# Design review: a nanobody against CutA

Target, the divalent-cation tolerance protein CutA from a candidate division WOR-3 bacterium: MEENIILIICTFPDKDSALKVSKFLIQNKLAACVNIFPCESFFYWENKLSEEKEYIAFIKTREKLFEKVKKEIEKIHPYSIPEIISFKISNVNEKYFEWVLRETKEVNI

Starting nanobody: EVQLVESGGGLVQAGGSLRLSCAASGRTFSINSMGWFRQAPGKERTFVARIFVSSGKIYYADSVKGRFTISRDNAKNTVYLQMNSLKPEDTAIYYCAAILPGLRRQNGWYWGQGTQVTVSS

Predicted complex (target, then binder):
């Protein structure tokens, strides 16, 4: 059975929280790479349009690590409803794929 | 606004037990989750345990799994941390923490003032 890799998207209220989570994930081989971007978020909350400045993290890792990554984020995330969603990576160049596997833990099912 | 007050800290020998309590007051109806963090001398505050109010989902740091138990008394808006098989490495100031509903505008963690736990060998 082939290993799949994913992109996990998670948002944070500030750069410091995004960095703390990202460094933990990298240091524990739960992610191969995390990209962090500032963003502007728009959504309705309690019937009011909210406009917020946030930081979004793009986390590249193994599909089989999603639940571990989710649990680690949920332990310390400062939101009551954190965004933790993933996308399967349909196509990837071979050298990058191999690098992601080298930099992350293999999960026993 | 929520206020958190910890109690139950103290000095204990390795292998012993302590039970920490955290009473929440103020706008406690809206608390989404409560938990415990700890800070050892010269180190950053680290996660210990978290319980979500509605779902009852519980998380532990790997270093305390099997030894610590978090629980909550909904009627008293109180969270507990039962600490068994204590090790000198568990020596720290233990902080109660809470998250209220909402995103960024409702802010992040609310913190108590902390209670000292010292485990002697």
């Amino acid at each position: 059975m082939e290993e799949n890799i994913i992109l996990i998207i998670c948002t944070f209220p500030d750069k410091d929280s995004a960095l703390k989570v990202s460094k933990f994930l990298i240091q524990n081989k739960l992610a191969a790479c995390v990209n962090i971007f500032p963003c502007e978020s728009f959504f309705y909350w309690e019937n009011k349009l909210s406009e917020e400045k946030e930081y979004i993290a793009f986390i590249k890792t193994r599909e089989k690590l999603f639940e571990k990554v989710k649990k680690e984020i949920e332990k310390i995330h400062p939101y009551s409803i954190p965004e933790i969603i993933s996308f399967k990576i349909s196509n990837v160049n071979e050298k990058y794929f191999e690098w992601v596997l080298r930099e992350t833990k293999e999960v026993n099912i | 606004e929520v206020q958190l007050v910890e109690s139950g800290g103290g000095l204990v020998q390795a292998g012993g037990s302590l039970r920490l309590s955290c009473a929440a007051s103020g706008r406690t109806f809206s608390i989404n989750s409560m938990g415990w963090f700890r800070q050892a001398p010269g180190k950053e505050r680290t996660f210990v345990a978290r319980i979500f109010v509605s779902s009852g989902k519980i998380y532990y740091a790997d270093s305390v799994k099997g030894r610590f138990t978090i629980s909550r008394d909904n009627a008293k808006n109180t969270v507990y941390l039962q600490m068994n098989s204590l090790k000198p490495e568990d020596t720290a100031i233990y902080y109660c923490a809470a998250i209220l509903p909402g995103l960024r505008r409702q802010n992040g963690w609310y913190w108590g003032q902390g209670t000292q736990v010292t485990v002697s060998s």

The site on CutA combined a helical stretch from K71 to I76, the following loop from H77 to I81, and a strand surface bearing F43, W45, E52 and E54. Residues are numbered sequentially along each chain, without an antibody scheme. All structures and binding outcomes here were computed, and none was checked by experiment.

In the starting model, the nanobody's framework residues F37 and F47 lay against target I76, while R50 and Y59 of CDR2 engaged the end of the helix. From CDR3, I99 and W109 met target P78, and R104 reached across to the strands.

## CDR2 and CDR3 along the target's helix and loop

The first design, L103→E + W109→R, was predicted to bind far worse than the start. L103 had no stable contact, but W109 had rested against target I76 and P78 and hydrogen-bonded to the I76 backbone. The mutant could not be placed reliably. Putting a charge against that nonpolar patch was a plausible cause, although the two mutations were not separated.

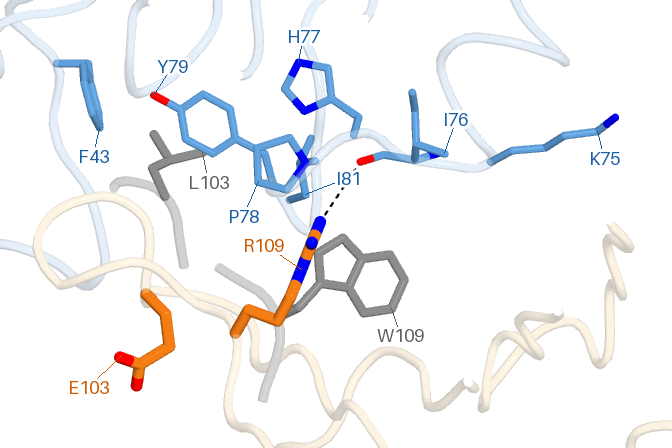
L103→E + W109→R near target F43, I76 and P78, with old side chains in gray, new ones in orange and target residues in blue. Throughout, dashed lines are the polar contacts of just the one model drawn; only those that persist from model to model count as bonds in the text.

F52→M + P101→Y, also made from the start, was predicted to bind worse. F52 had only grazed target E74, as P101 had S80, and the new complex was uncertain. Such faint contacts did not explain the decline.

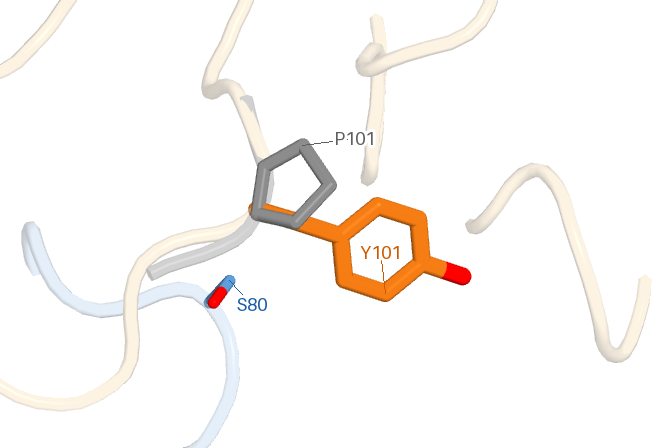
P101→Y beside target S80.

With R50→L + F52→D, predicted binding was far worse, and no dependable binding mode emerged. R50 had donated hydrogen bonds to the backbone of target E74 and H77, where the helix ends. Exposed carbonyls at a helix end suit arginine, whereas a leucine side chain cannot bond to them. Aspartate at 52 may also have been repelled by target E74.

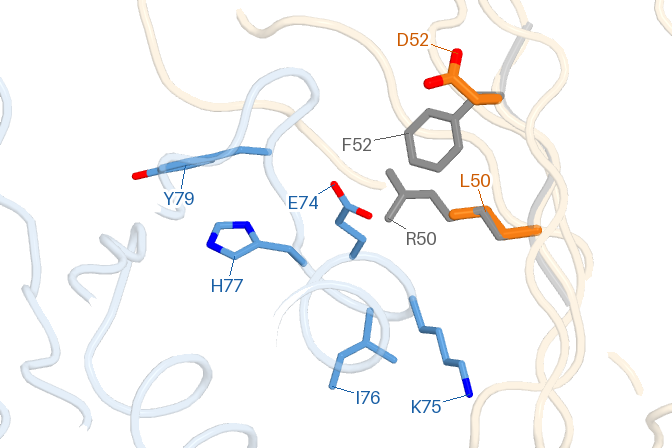
R50→L + F52→D laid onto the earlier pose, near target E74 and H77.

## Y59 at the helix and the CDR3 side chains

Y59→V + R104→Q was predicted to bind far worse than the start. Y59 had lain along target K71, E74 and K75 and hydrogen-bonded to E74. R104 had contacted target F43, E52 and Y79 and formed a salt bridge with E54. Valine lacks the ring's reach and glutamine lacks the charge, so either loss could have left the nanobody without a clear placement.

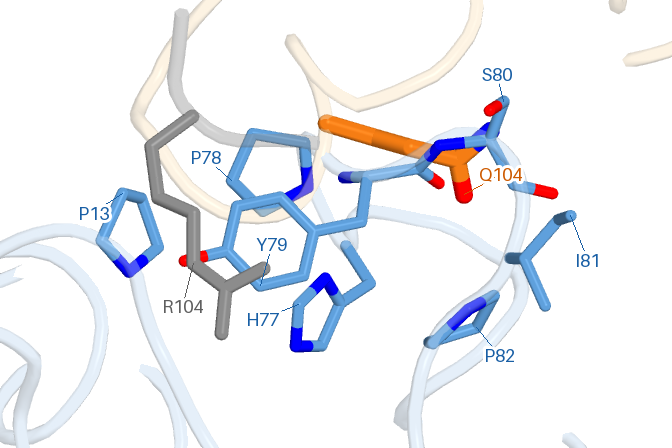
R104→Q laid onto the earlier pose, with target P13, P78, Y79 and S80.

At the same positions, Y59→D + R104→F gave a design predicted to bind far worse. Its new contacts could not be determined. Phenylalanine could in principle meet the target's aromatic residues but could not replace the salt bridge to E54, and aspartate probably brought negative charge close to target E74.

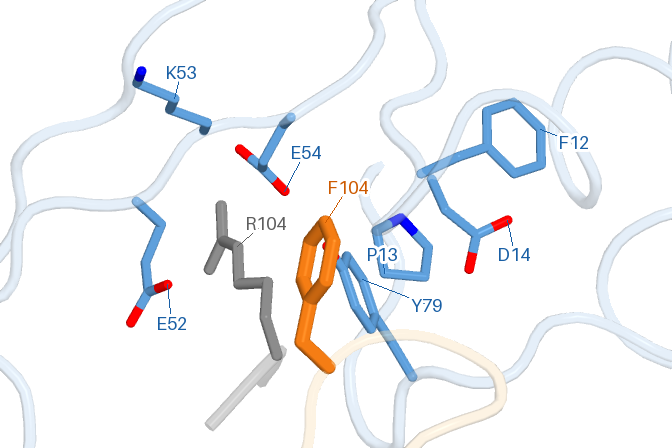
R104→F laid onto the earlier pose, near target E52, E54 and Y79.

Next came I99→P + Q106→E, which was expected to bind worse. I99 had supplied a nonpolar surface against target P78 and S80, while Q106 had no lasting contact. The model was inconclusive about the new interface. Proline may have distorted the base of CDR3, or glutamate may have been unwelcome near the acidic strands.

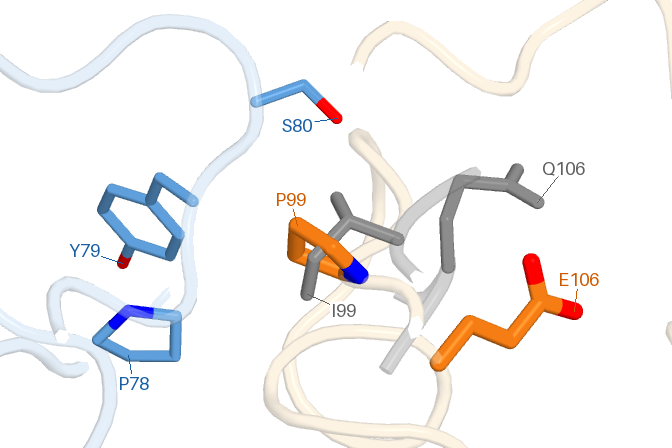
I99→P + Q106→E with target P78, Y79 and S80.

The design carrying Y59→K + I99→F was predicted to bind far worse and had no trustworthy fit. Lysine might have paired with target E74, but it replaced a ring that had also lain against the positive K71 and K75. Phenylalanine may have been too bulky for the space I99 filled beside target P78.

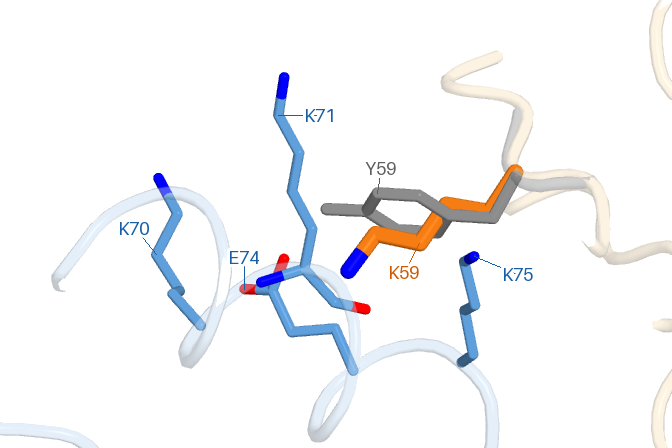
Y59→K laid onto the earlier pose, among target K71, E74 and K75.

## CDR3 between the target's loop and strands

For F52→Y + W109→Y, the prediction was far worse binding than the start. Both positions stayed aromatic, yet the complex became uncertain. F52 had hardly reached the target, so the likelier loss was W109, whose indole both covered target I76 and P78 and donated a hydrogen bond. Tyrosine may not have reproduced that geometry.

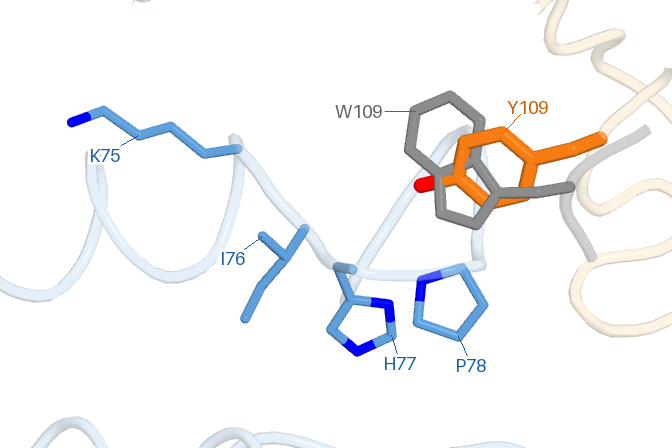
W109→Y beside target I76, H77 and P78.

P101→L + Q106→R was predicted to bind better and became the best design so far. L101, like the proline, only brushed target S80. Where Q106 had been unengaged, R106 lay against target F43 and Y79, hydrogen-bonded to Y79 and formed a salt bridge with E54. Binder R104 gave up its own contacts with F43 and E54, while R50 gained one with target K75. An acid bordered by aromatic rings suits arginine, though removing the proline may also have helped the loop rearrange.

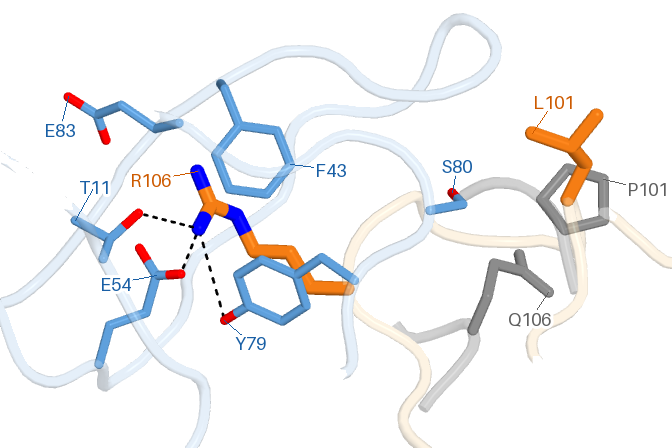
P101→L + Q106→R near target F43, E54, Y79 and S80, with the old binder laid onto the new pose.

Built on that design, R105→F + G108→V was predicted to bind far worse. R105 had leaned on target W45, and G108 had lightly touched P78. With no reliable model of the mutant, the cause stayed open: the loop lost a positive charge near an acidic surface, and valine may have crowded a spot suited to glycine.

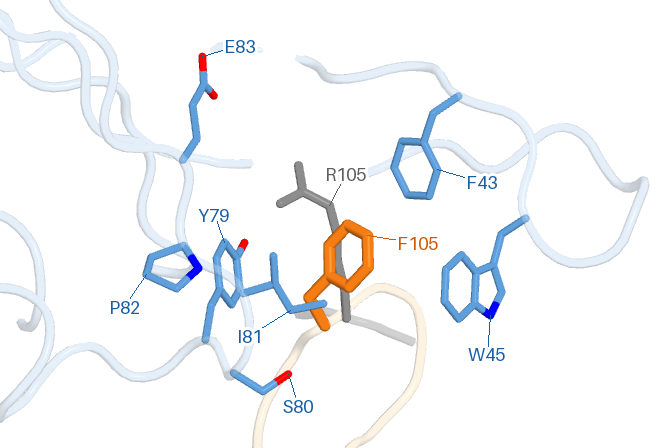
R105→F with target F43, W45 and Y79.

L100→M + G108→I was also computed to bind far worse, with no settled placement. L100 and G108 had made only glancing contact with target S80 and P78, respectively. Little direct contact was at stake, so a branched residue at 108 may instead have disturbed the loop's shape.

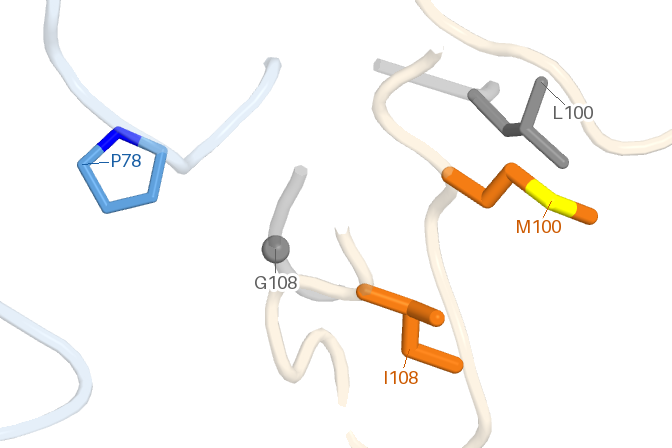
L100→M + G108→I beside target P78.

Combining G102→V + G108→Q led to far worse predicted binding and an unresolved interface. G102 had skimmed target W45 and E46, and G108 had skimmed P78. Valine, isoleucine and glutamine at 108 had now each accompanied a large decline, consistent with a need for glycine's small size or backbone freedom, although each came with another mutation.

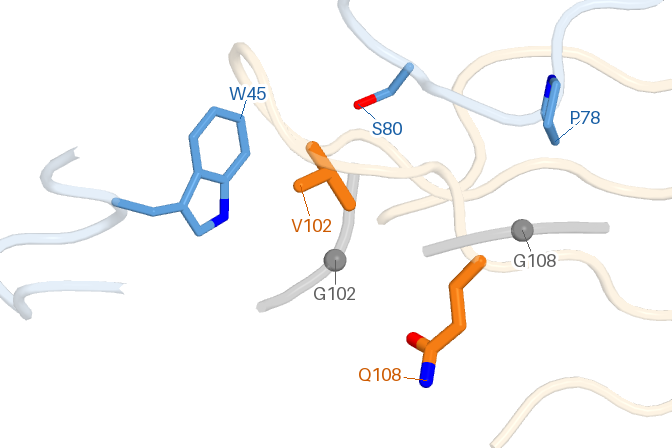
G102→V + G108→Q laid onto the earlier pose, near target W45, P78 and S80.

The F29→S + L103→P design was predicted to bind better, and both mutations were carried forward. Position 29 in CDR1 had no stable contact before or after. L103 had by now been hydrogen-bonding to target W45 through its backbone, whereas P103 nestled against F43 and W45. Binder R50 lost its contact with target K75. Proline fits well on aromatic faces and may have steadied the loop, but an indirect contribution from S29 could not be excluded.

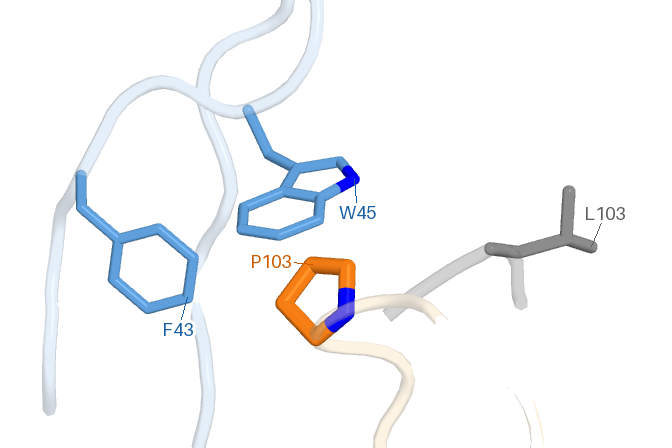
L103→P at target F43 and W45, with the old binder laid onto the new pose.

## The helix face and the surroundings of target S80

Against the new best design so far, Y59→F + I99→L was predicted to bind far worse. Both changes were conservative, yet the nanobody could not be positioned with confidence. Phenylalanine lacked the hydroxyl for the hydrogen bond to target E74, and leucine moved the branch point of the side chain that had met P78 and S80. At least one of these details appeared to matter.

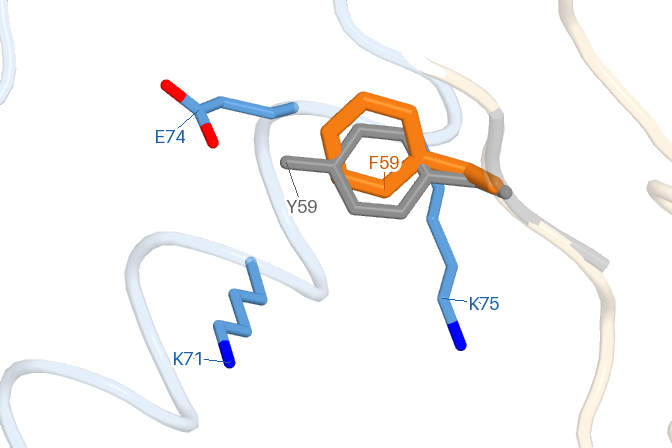
Y59→F alongside target K71, E74 and K75.

Y59→D + L100→N likewise came out far worse in predicted binding, with no credible complex. L100 had been marginal at target S80, while losing Y59 removed the ring along the helix. Valine, aspartate, lysine and phenylalanine had all fared badly at 59, always with a second mutation, which suggested that both ring and hydroxyl were useful.

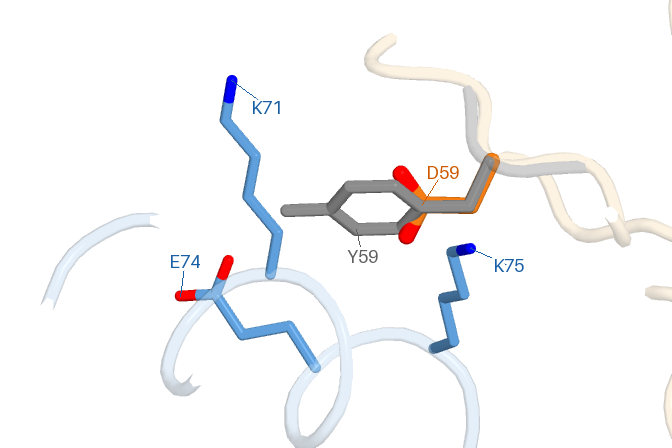
Y59→D laid onto the earlier pose, next to target K71, E74 and K75.

With N32→D + R105→T, the nanobody was predicted to bind better, making this the best design so far. D32 kept the contact N32 had made with target S80. R105 had by then only fleeting contact with target P13, E52 and K53, whereas T105 sat against E52 and E54. Binder K57 also gained a salt bridge with target E74. Losing positive charge near acids might have seemed costly, but a compact polar residue may simply have fitted more closely. Neither mutation was tested alone.

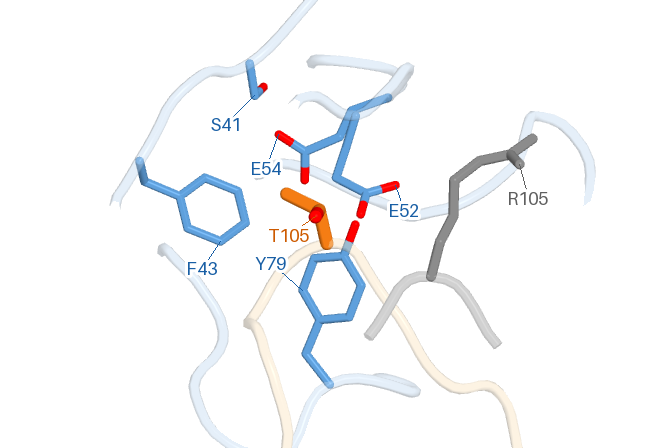
R105→T near target F43, E52, E54 and Y79, with the old binder laid onto the new pose.

## Charged contacts at the strands and helix end

From there, D32→T + P103→R was predicted to bind worse. T32 still met target S80. R103 kept contact with target W45 and formed a salt bridge with E52, but lost the proline's contact with F43, while binder T105 gained one with target Y79. The added salt bridge apparently did not offset the loss of proline's fit and rigidity, or of aspartate at 32.

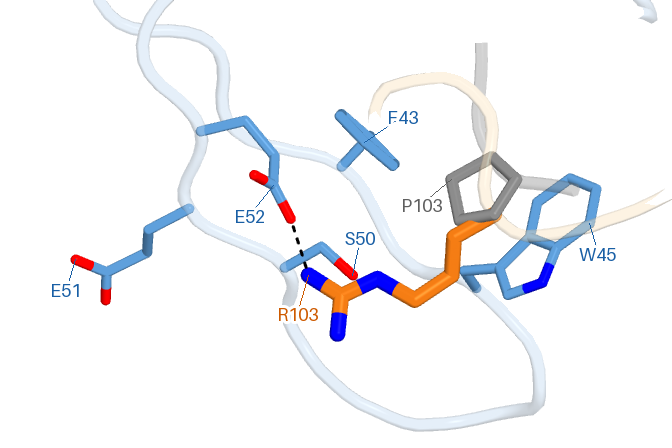
P103→R with target F43, W45 and E52.

R50→E + L101→F was expected to bind far worse than the best design so far, and its placement was unreliable. L101 had scarcely touched target S80. Glutamate, like leucine earlier, could not donate R50's hydrogen bonds to the backbone of target E74 and H77, and its charge was probably ill suited to the carbonyls there.

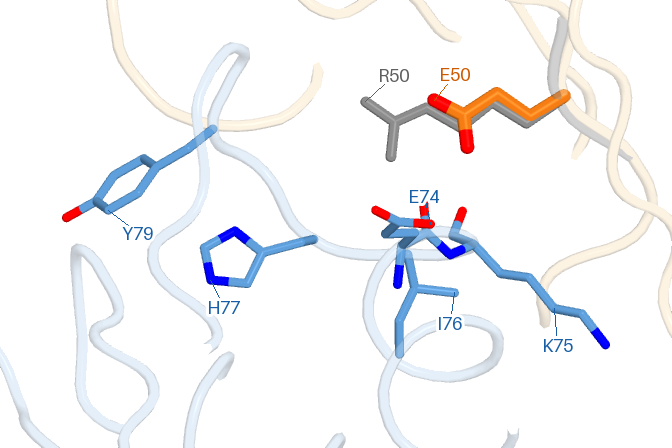
R50→E laid onto the earlier pose, near target E74 and H77.

For L101→P + R104→G, binding was predicted to be far worse. The restored proline made only faint contact with target W45 and S80. In the parent design, R104 had hydrogen-bonded to target T11, formed salt bridges with E54 and E83, and rested on Y79. Glycine merely grazed F43 and Y79. Losing that network was the most direct explanation, though proline may also have altered the loop.

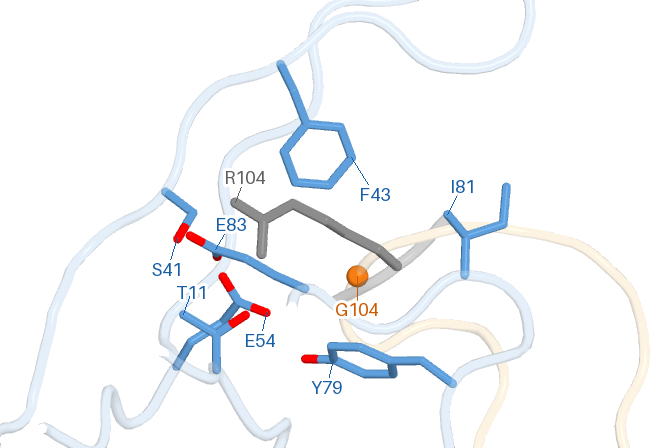
R104→G among target T11, E54, Y79 and E83.

## The interface as a whole

The best design overall carried F29→S + N32→D + P101→L + L103→P + R105→T + Q106→R. It was predicted to bind far better than the start, and its interface was modeled with confidence.

Its sequence: EVQLVESGGGLVQAGGSLRLSCAASGRTSSIDSMGWFRQAPGKERTFVARIFVSSGKIYYADSVKGRFTISRDNAKNTVYLQMNSLKPEDTAIYYCAAILLGPRTRNGWYWGQGTQVTVSS

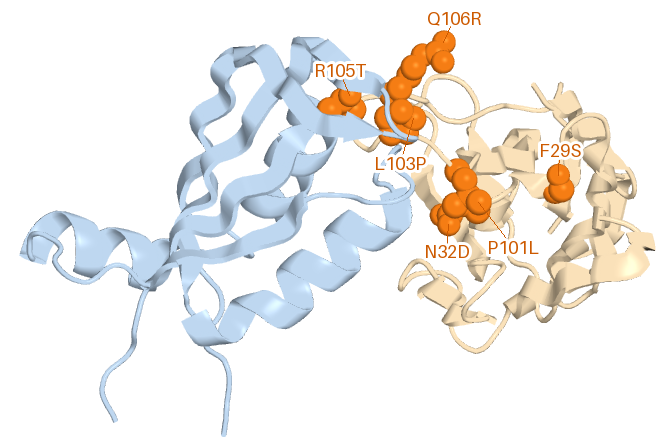
The whole final complex, with the target in pale blue, the binder in pale orange and side chains that differ from the start as orange spheres.

At the target's helix and adjoining loop, the predictions favored keeping the original contacts. These were arginine at 50 to bond with the backbone of target E74 and H77, tyrosine at 59 along the helix, isoleucine at 99 against P78 and S80, and tryptophan at 109 over I76 and P78. Binder F37, F47, K57 and Y60 supported this face but were never varied, nor was D62, which remained near the like charge of target E72.

At the strands, the predictions favored proline at 103 against target F43 and W45, arginine at 104 reaching E54 and E83, and a compact threonine at 105 beside E52. Glycine remained at 108 and at 102, whose backbone hydrogen-bonded to target S80. Binder R106 was no longer among the final contacts, so the recurring feature was an arginine paired with target E54, supplied by either 104 or 106.

The models argued against bulk at those glycines, acids at 50 or 59, and even conservative swaps among Y59, I99 and W109. Because mutations always came in pairs, each positional preference remained an inference. Every predicted gain came from changing lightly engaged residues in CDR3, twice together with one in CDR1, while leaving the side chains that gripped the helix intact.